Scientist: What is the target?

Colleague: A DUF982 domain-containing protein from Phyllobacteriaceae, possibly just one domain of it. The site combines helices and loops, with both hydrophobic and charged side chains.

Scientist: The target sequence is: MAGEAAVQFSVSVWVRDGEIGVSPISTVEEALAFIKEWPVDKRGPLYFVASNSLESAVSKSIAADEARARFMDFCDEAGVLAEGRIAL

The starting antibody Fv is: VH: QVQLQESGPGLVAPSQSLSITCTVSGFHLTSQTRNWVRQPPGKGLEWLGMISPSGLTLYNSALKSRLSISKDNSKSQVFLKMNSLHTDDTARYYCARFMGPEIRYWGQGTTLTVSS VL: DIVLTQSPASLSASVGETVTITCRASGNDGYKRAWYQQKQGKSPQLLVYYNWSSADGVPSRFSGSGSGTQYSLKINSLQPEDFGSYYCQHASREQLTFGGGTKLEIK

Here is the predicted structure of the unmutated complex.
């Protein structure tokens, strides 16, 4: 935040935050904060791909929206992707 | 309801390539991760790889050089390709989603025999 | 890569007995773990998944437990329909691995 602007997704990712709520994740940094709290016992392969991709996007080694795609894959794996659930 | 149906060649000679198609049908259309698993006769399960909703592929590291997984969302199909077949590749090949309790579908599998 | 050592490889037990099947991972990464049942000639079915939650429709006599590199499936009060093969699964970083399997025969 201080000294550098957040790395924006072109489209927010909507995640579940409780029984009826959804929250937008709009930046790489927000996505990283979200996955840091994910329990170790619930981490699967797509968690690690997302974590690595988000770190790479912070360092600008890859585009923010590439990391967004990997984060969405993780959210689907974790069962917290709101947009994908609504489409079903 | 939701069905996963594998289709493949059945019998293939060594050194040739395998191509298996997994087709999803039913009223639940899903863009979710698809896994390939095989089971040699009388033996255990071996994960081959997966393709994610965004198209990311992950492979069993021991088989990675011979595997390719792809999909066509418009046809609800996922494809497994394996090159340089050995007789040890003889197995029943399953298409599956086994993450999460709400969607845990395995196809009935298709048998591949690799024989001269 | 993580290697799963599942024991025992085979087991005979009587209806009504309680059995325990154990899986040991070669490394402690604490990642998604699961148990599957496969009946003869059928596809595998999920029994218990990470956090030891039971899959929908699985009888309460099936329970998972464990921490670190070792985890177990317990089947209380065995029923005739419980015979078959059981597999543990472990997800490490970018790999999924199954145990070698346990064949459960009912006396």

How should I read the results?

Colleague: All structures and changes in binding are computed predictions, not measurements. Numbering is sequential along each chain. H: and L: mark the heavy and light chains, and unprefixed residues belong to the target. Each round is compared with the parent sequence, the best design so far.

Scientist: What happens with H:Ser52Lys and L:Tyr31Arg?

Colleague: Together they are expected to reduce affinity sharply. In CDR-H2, H:Ser52 lies against Leu46 and hydrogen-bonds to Asp73, while L:Tyr31 in CDR-L1 rests on Val40, Arg43 and Phe48. The variant has no reliable docking position. Lysine may crowd the serine's niche and arginine may repel Arg43, but their effects can't be separated.

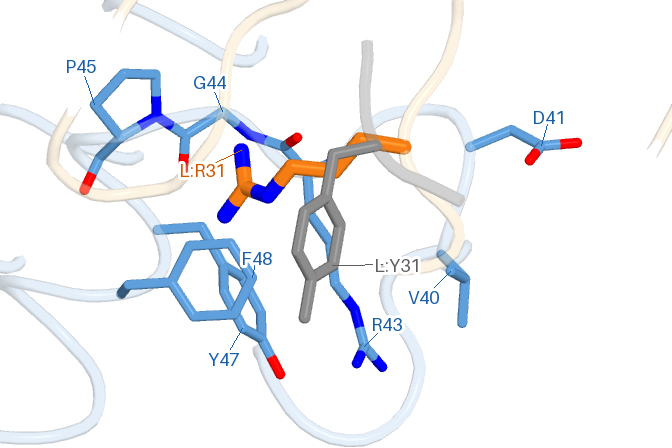
L:Tyr31Arg laid onto the parent's pose near Val40, Arg43 and Phe48, with the old side chain gray, the new one orange and target residues blue. Here and below, any dashes link polar atoms that lie close in one sampled model; a bond that most other predictions lack is treated as absent in the text.

Scientist: And H:Pro53Asp, in CDR-H2?

Colleague: It is expected to leave affinity about unchanged. Proline sits against Asp73 and Asp76, whereas aspartate only grazes Asp73, and H:Ser54 loses contact with Ala69. An acid beside acids looks unfavorable, but it may make too little contact to matter. The parent sequence stays.

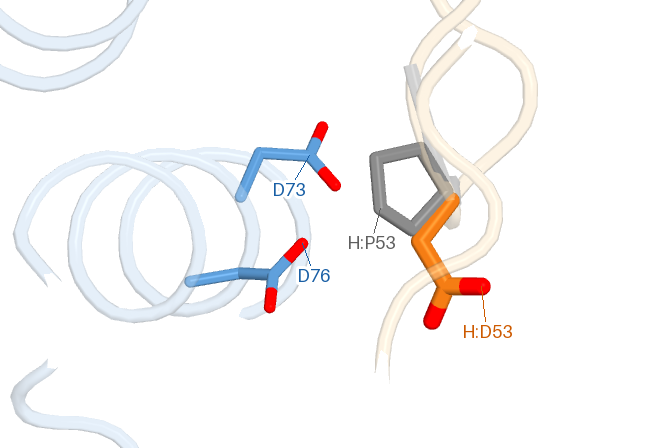
H:Pro53Asp beside Asp73 and Asp76.

Scientist: What about L:Tyr31Gly?

Colleague: That is expected to reduce affinity. The side chain covering Val40, Arg43 and Phe48 is gone, and the model can no longer place the antibody with confidence. Glycine offers no packing surface and may also loosen the loop.

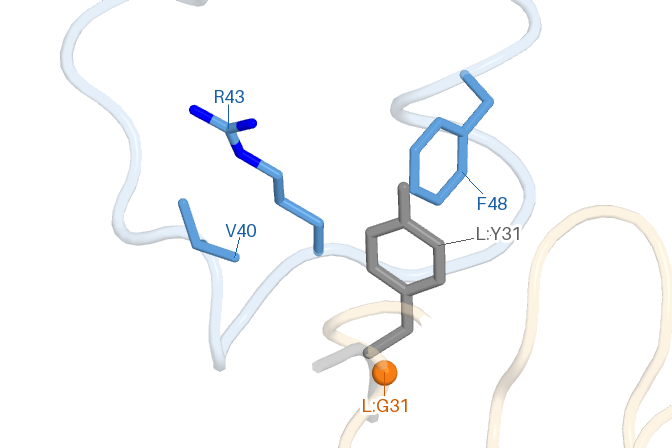
L:Tyr31Gly with Val40, Arg43 and Phe48.

Scientist: How does L:Arg93Phe fare, in CDR-L3?

Colleague: A large reduction in affinity is expected. Arginine lies against Phe48, so an aromatic partner might seem natural, yet no dependable pose emerges. Perhaps a rigid ring can't fit where a flexible chain does, or the positive charge matters.

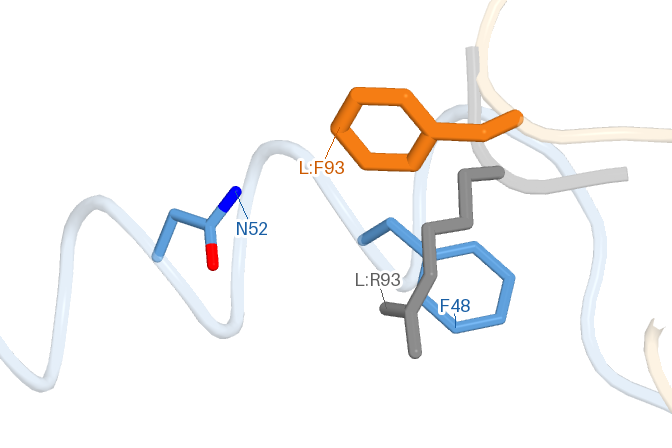
L:Arg93Phe near Phe48 and Asn52.

Scientist: And H:Gln32Arg, in CDR-H1?

Colleague: This mutation is expected to reduce affinity. Glutamine only brushes Asp76. Arginine could in principle pair with that acid, but the placement of the complex becomes uncertain. So light an original contact doesn't explain the loss.

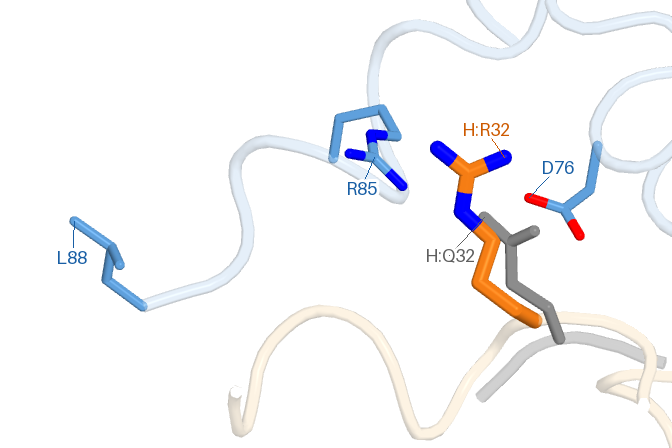
H:Gln32Arg near Asp76, Arg85 and Leu88.

Scientist: What does L:Lys32Arg do?

Colleague: It is expected to enhance affinity, and it enters the parent sequence. Lysine at this CDR-L1 position leans on Lys42. Arginine extends the contact to Arg43 and Gly44, and its backbone hydrogen-bonds to the backbone of Arg43. The charge is unchanged, so the benefit probably comes from a closer fit along the target's loop, even though L:Arg93 slips off Phe48.

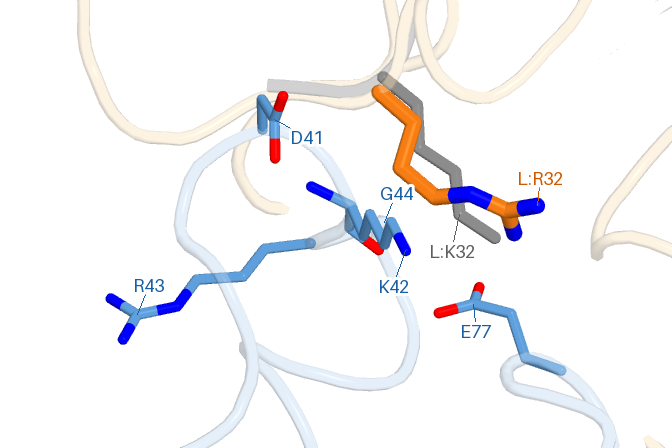
L:Lys32Arg alongside Lys42, Arg43, Gly44 and Glu77.

Scientist: Suppose we combine H:Met50Val and L:Arg33Tyr?

Colleague: The pair is expected to reduce affinity greatly. H:Met50 in CDR-H2 covers Pro45 and Leu46, while L:Arg33 in CDR-L1 has no consistent contact with the target. The variant fails to settle into a credible pose. Valine may be too short to reach that hydrophobic patch, though tyrosine could also disturb the antibody's own packing.

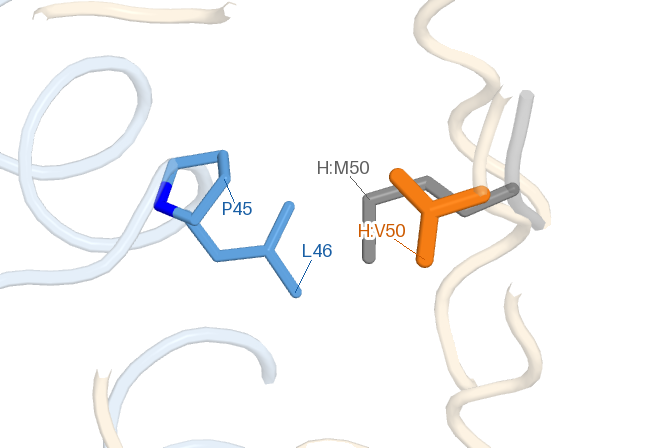
H:Met50Val beside Pro45 and Leu46.

Scientist: What about H:Ser54Thr with H:Gly100Gln?

Colleague: These are expected to enhance affinity, and both are carried forward. In CDR-H2, threonine keeps serine's contact with Ala69 and its hydrogen bonds to Arg70 and Asp73, including the backbone bond to Asp73. It also packs against Asp73, plausibly thanks to its extra methyl group. In CDR-H3, glycine skims Glu77, and glutamine skims Gly79 as well, while H:Met99 loses its contact with Glu77. Either mutation could supply the gain.

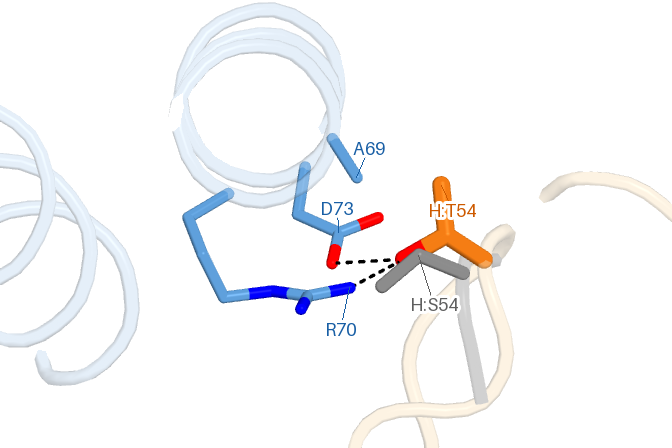
H:Ser54Thr among Ala69, Arg70 and Asp73.

Scientist: And H:Ser52Tyr with L:Tyr50Asn?

Colleague: Here the expectation is sharply reduced affinity. The small serine beside Leu46 and Asp73 becomes a bulky ring, while CDR-L2 gives up the tyrosine lying against Lys42. No trustworthy arrangement results. Crowding at one position and lost packing at the other are both plausible.

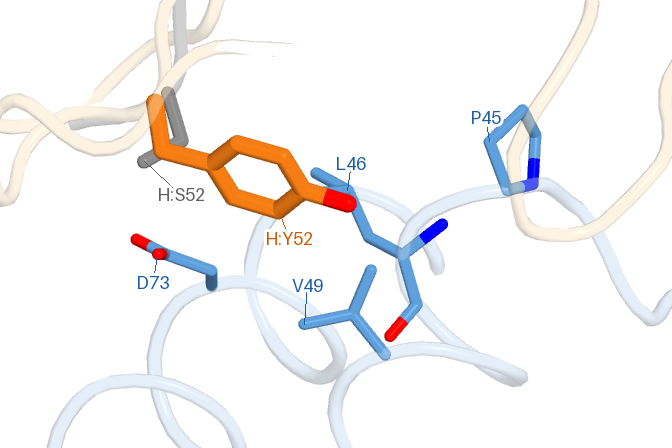
H:Ser52Tyr laid onto the parent's pose near Pro45, Leu46, Val49 and Asp73.

Scientist: How do H:Ser31Ile and H:Ser52Asn compare?

Colleague: They too are expected to reduce affinity by a wide margin. H:Ser31 in CDR-H1 makes only glancing contact with Asp76, whereas H:Ser52 hydrogen-bonds to Asp73. The variant's pose is unresolved. Every larger residue tried at H:52 accompanies a large predicted loss, which suggests a tight space, although each comes with a second mutation.

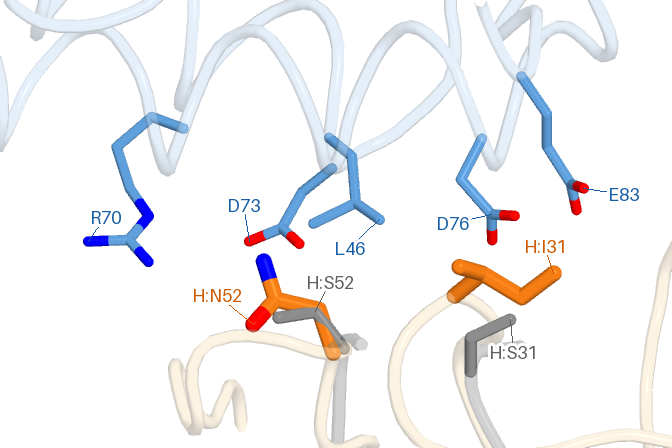
H:Ser52Asn and H:Ser31Ile laid onto the parent's pose near Leu46, Arg70, Asp73 and Asp76.

Scientist: What follows from H:Leu56Tyr and L:Ser92Gly?

Colleague: Enhanced affinity is expected, so both join the parent sequence. In CDR-H2, tyrosine meets Val49 and Arg70 just as leucine does, perhaps offering a broader face to the valine and to arginine's flat charged group. In CDR-L3, serine has no lasting target contact, while glycine lightly touches Gly44, Pro45 and Phe48. Removing the side chain may let the loop approach more closely. Neither mutation can take the credit alone.

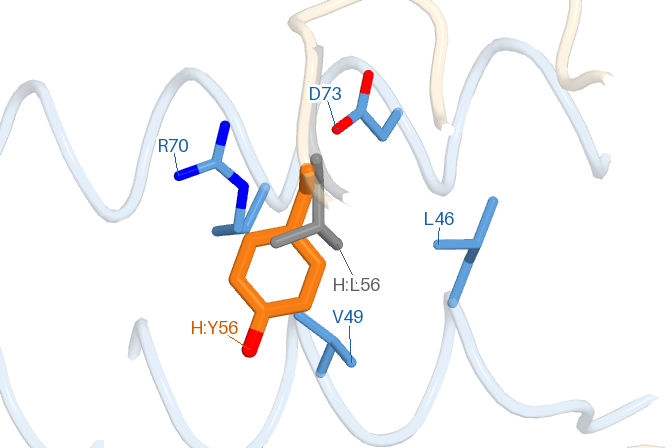
H:Leu56Tyr near Leu46, Val49, Arg70 and Asp73.

Scientist: And H:Phe98Ser with L:Arg93Glu?

Colleague: That combination is expected to reduce affinity substantially. H:Phe98 in CDR-H3 rests against Glu77, a contact serine doesn't sustain, although H:Pro101 now reaches that residue. L:Arg93 is back on Phe48 in this parent, and glutamate keeps the contact. The lost ring is the more visible change, but the charge reversal could contribute.

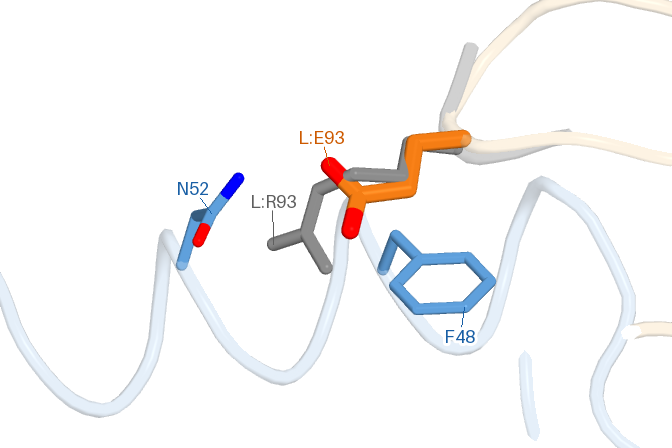
L:Arg93Glu near Phe48 and Asn52.

Scientist: What about H:Phe98Val with L:Tyr31Arg?

Colleague: Again, a steep reduction in affinity is expected. Valine also fails to hold Glu77. L:Tyr31 now lies on Val40 and Asp41, but arginine there contacts Phe48 instead, and neighboring L:Arg32 loses its packing against Arg43. Both smaller replacements for H:Phe98 lose Glu77, suggesting that the ring's reach matters, though the disturbance in CDR-L1 may share the blame.

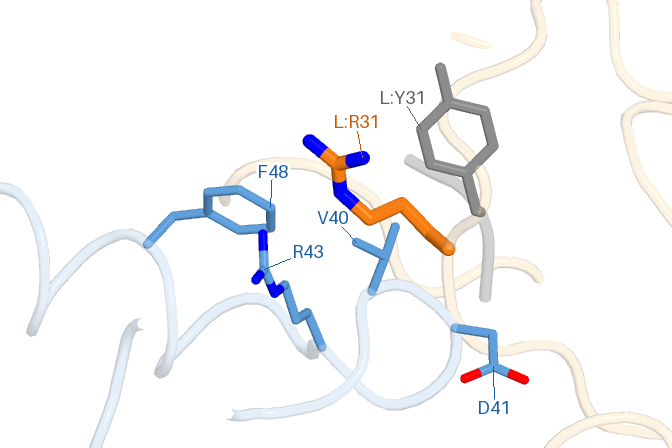
L:Tyr31Arg among Val40, Asp41, Arg43 and Phe48.

Scientist: How about L:Leu96Met, in CDR-L3?

Colleague: It is expected to reduce affinity. Leucine and methionine both sit against Pro45, so the contacts don't account for the difference. A flexible, unbranched chain may pay more to be held in place.

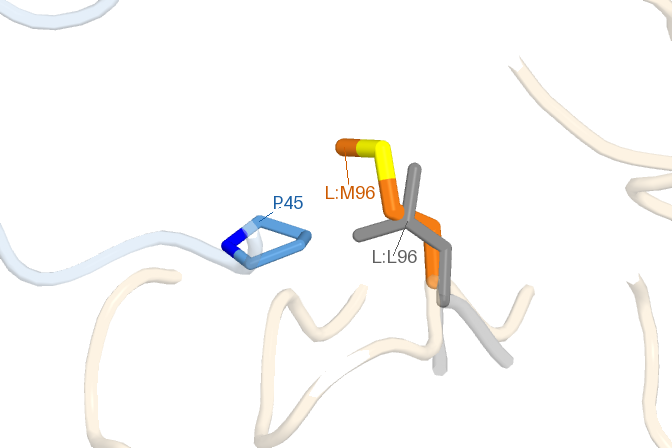
L:Leu96Met against Pro45.

Scientist: And L:Leu96Ile?

Colleague: Affinity is expected to stay much the same, and the parent keeps leucine. Isoleucine preserves the Pro45 contact. Taken with the methionine result, this suggests a preference for a compact, branched hydrophobic side chain.

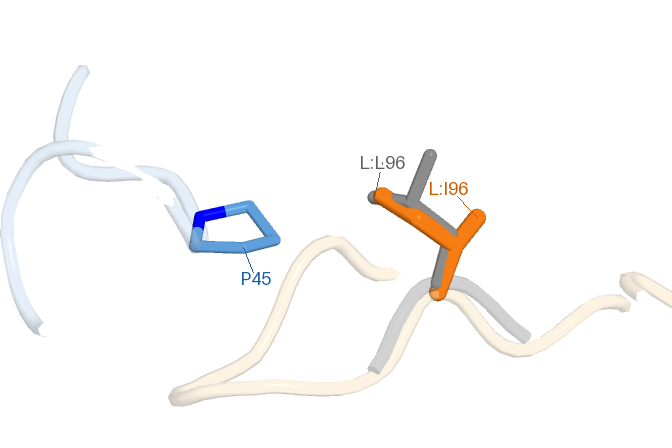
L:Leu96Ile against Pro45.

Scientist: What does L:Tyr31Asn do?

Colleague: It is expected to make little difference to affinity, and tyrosine stays. Asparagine gives up the packing on Val40 and Asp41, retaining only a faint touch on Asp41. The ring therefore seems dispensable in this parent. Glycine's poorer showing could reflect loop flexibility, or the earlier parent, where tyrosine also lies on Arg43 and Phe48.

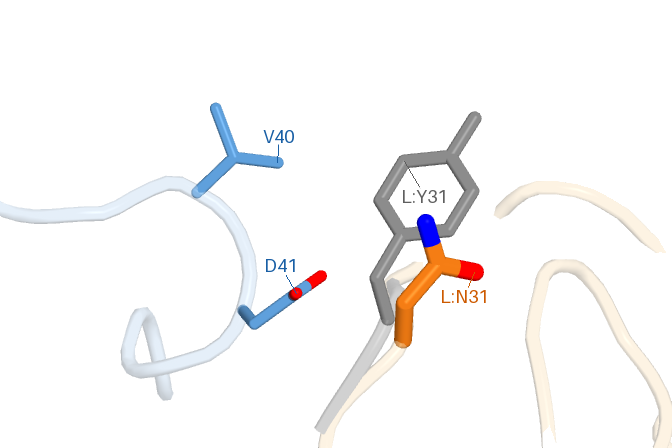
L:Tyr31Asn near Val40 and Asp41.

Scientist: And H:Gln32His with H:Gln100Arg?

Colleague: Together they are expected to reduce affinity. Histidine turns glutamine's slight contact with Asp76 into a hydrogen bond. However, H:Gln100 fits against Glu77 and Gly79 in this parent, and arginine merely grazes Asp76 and Glu77. The lost packing may outweigh the new bond. Placing a positive charge near acids doesn't guarantee a salt bridge.

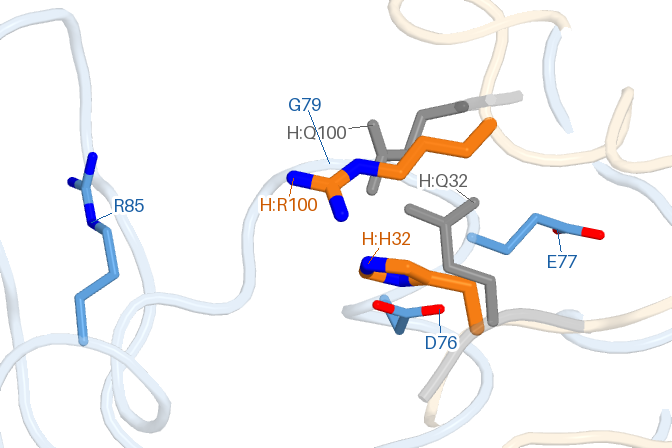
H:Gln100Arg and H:Gln32His near Asp76, Glu77, Gly79 and Arg85.

Scientist: What about H:Thr54Asn with L:Tyr50Gln?

Colleague: They are expected to reduce affinity markedly. The threonine packs against Ala69, Asp73 and now Ile86, and hydrogen-bonds to Arg70 and Asp73, while L:Tyr50 lies against Lys42. With both replaced by amides, the docking becomes unreliable. Asparagine may not reproduce the hydroxyl's bonding geometry, and glutamine lacks a ring to lay along the lysine, but neither effect is isolated.

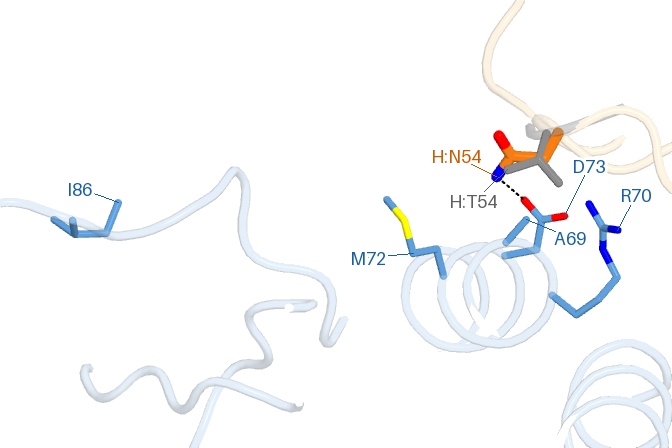
H:Thr54Asn near Ala69, Arg70, Asp73 and Ile86.

Scientist: Which design comes out best overall?

Colleague: The one carrying L:Lys32Arg, H:Ser54Thr, H:Gly100Gln, H:Leu56Tyr and L:Ser92Gly. Its interface is confidently modelled, and it is expected to bind far more strongly than the starting antibody.

Its sequence is: VH: QVQLQESGPGLVAPSQSLSITCTVSGFHLTSQTRNWVRQPPGKGLEWLGMISPTGYTLYNSALKSRLSISKDNSKSQVFLKMNSLHTDDTARYYCARFMQPEIRYWGQGTTLTVSS VL: DIVLTQSPASLSASVGETVTITCRASGNDGYRRAWYQQKQGKSPQLLVYYNWSSADGVPSRFSGSGSGTQYSLKINSLQPEDFGSYYCQHAGREQLTFGGGTKLEIK

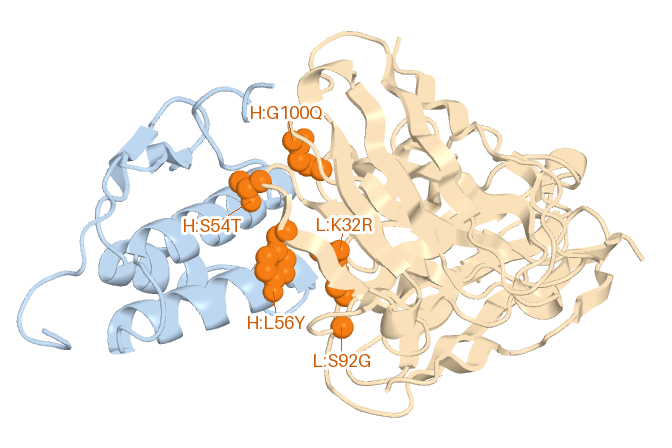
The final complex, with the target pale blue, the binder pale orange and side chains that differ from the start as orange spheres.

Scientist: So what does this target want from a binder?

Colleague: The predictions favor small hydroxyl side chains facing Asp73: serine at H:52, and threonine at H:54, which also bonds to Arg70. Around them they favor hydrophobic cover, with H:Met50 on Pro45 and Leu46, H:Tyr56 on Val49 and Arg70, and leucine or isoleucine at L:96 on Pro45. H:Phe98 and H:Gln100 supply the packing at Glu77.

On the light chain, the clearest single gain is arginine at L:32, which in the final model follows Asp41, Lys42 and Arg43 and forms a salt bridge with Glu77. The favored design also keeps L:Tyr50 against Lys42, L:Arg93 against Phe48 and glycine at L:92. H:53 tolerates aspartate, and L:31 tolerates asparagine.

The predictions argue against glycine at L:31, phenylalanine at L:93, methionine at L:96 and arginine at H:32. Less certainly, because the mutations come in pairs, they discourage enlarging H:52, shrinking H:50 or H:98, putting amides at H:54 or L:50, and placing arginine at L:31 or H:100. Overall, they favor a close fit that preserves the hydrogen bonds to Asp73 over charge added simply because an opposite charge lies nearby.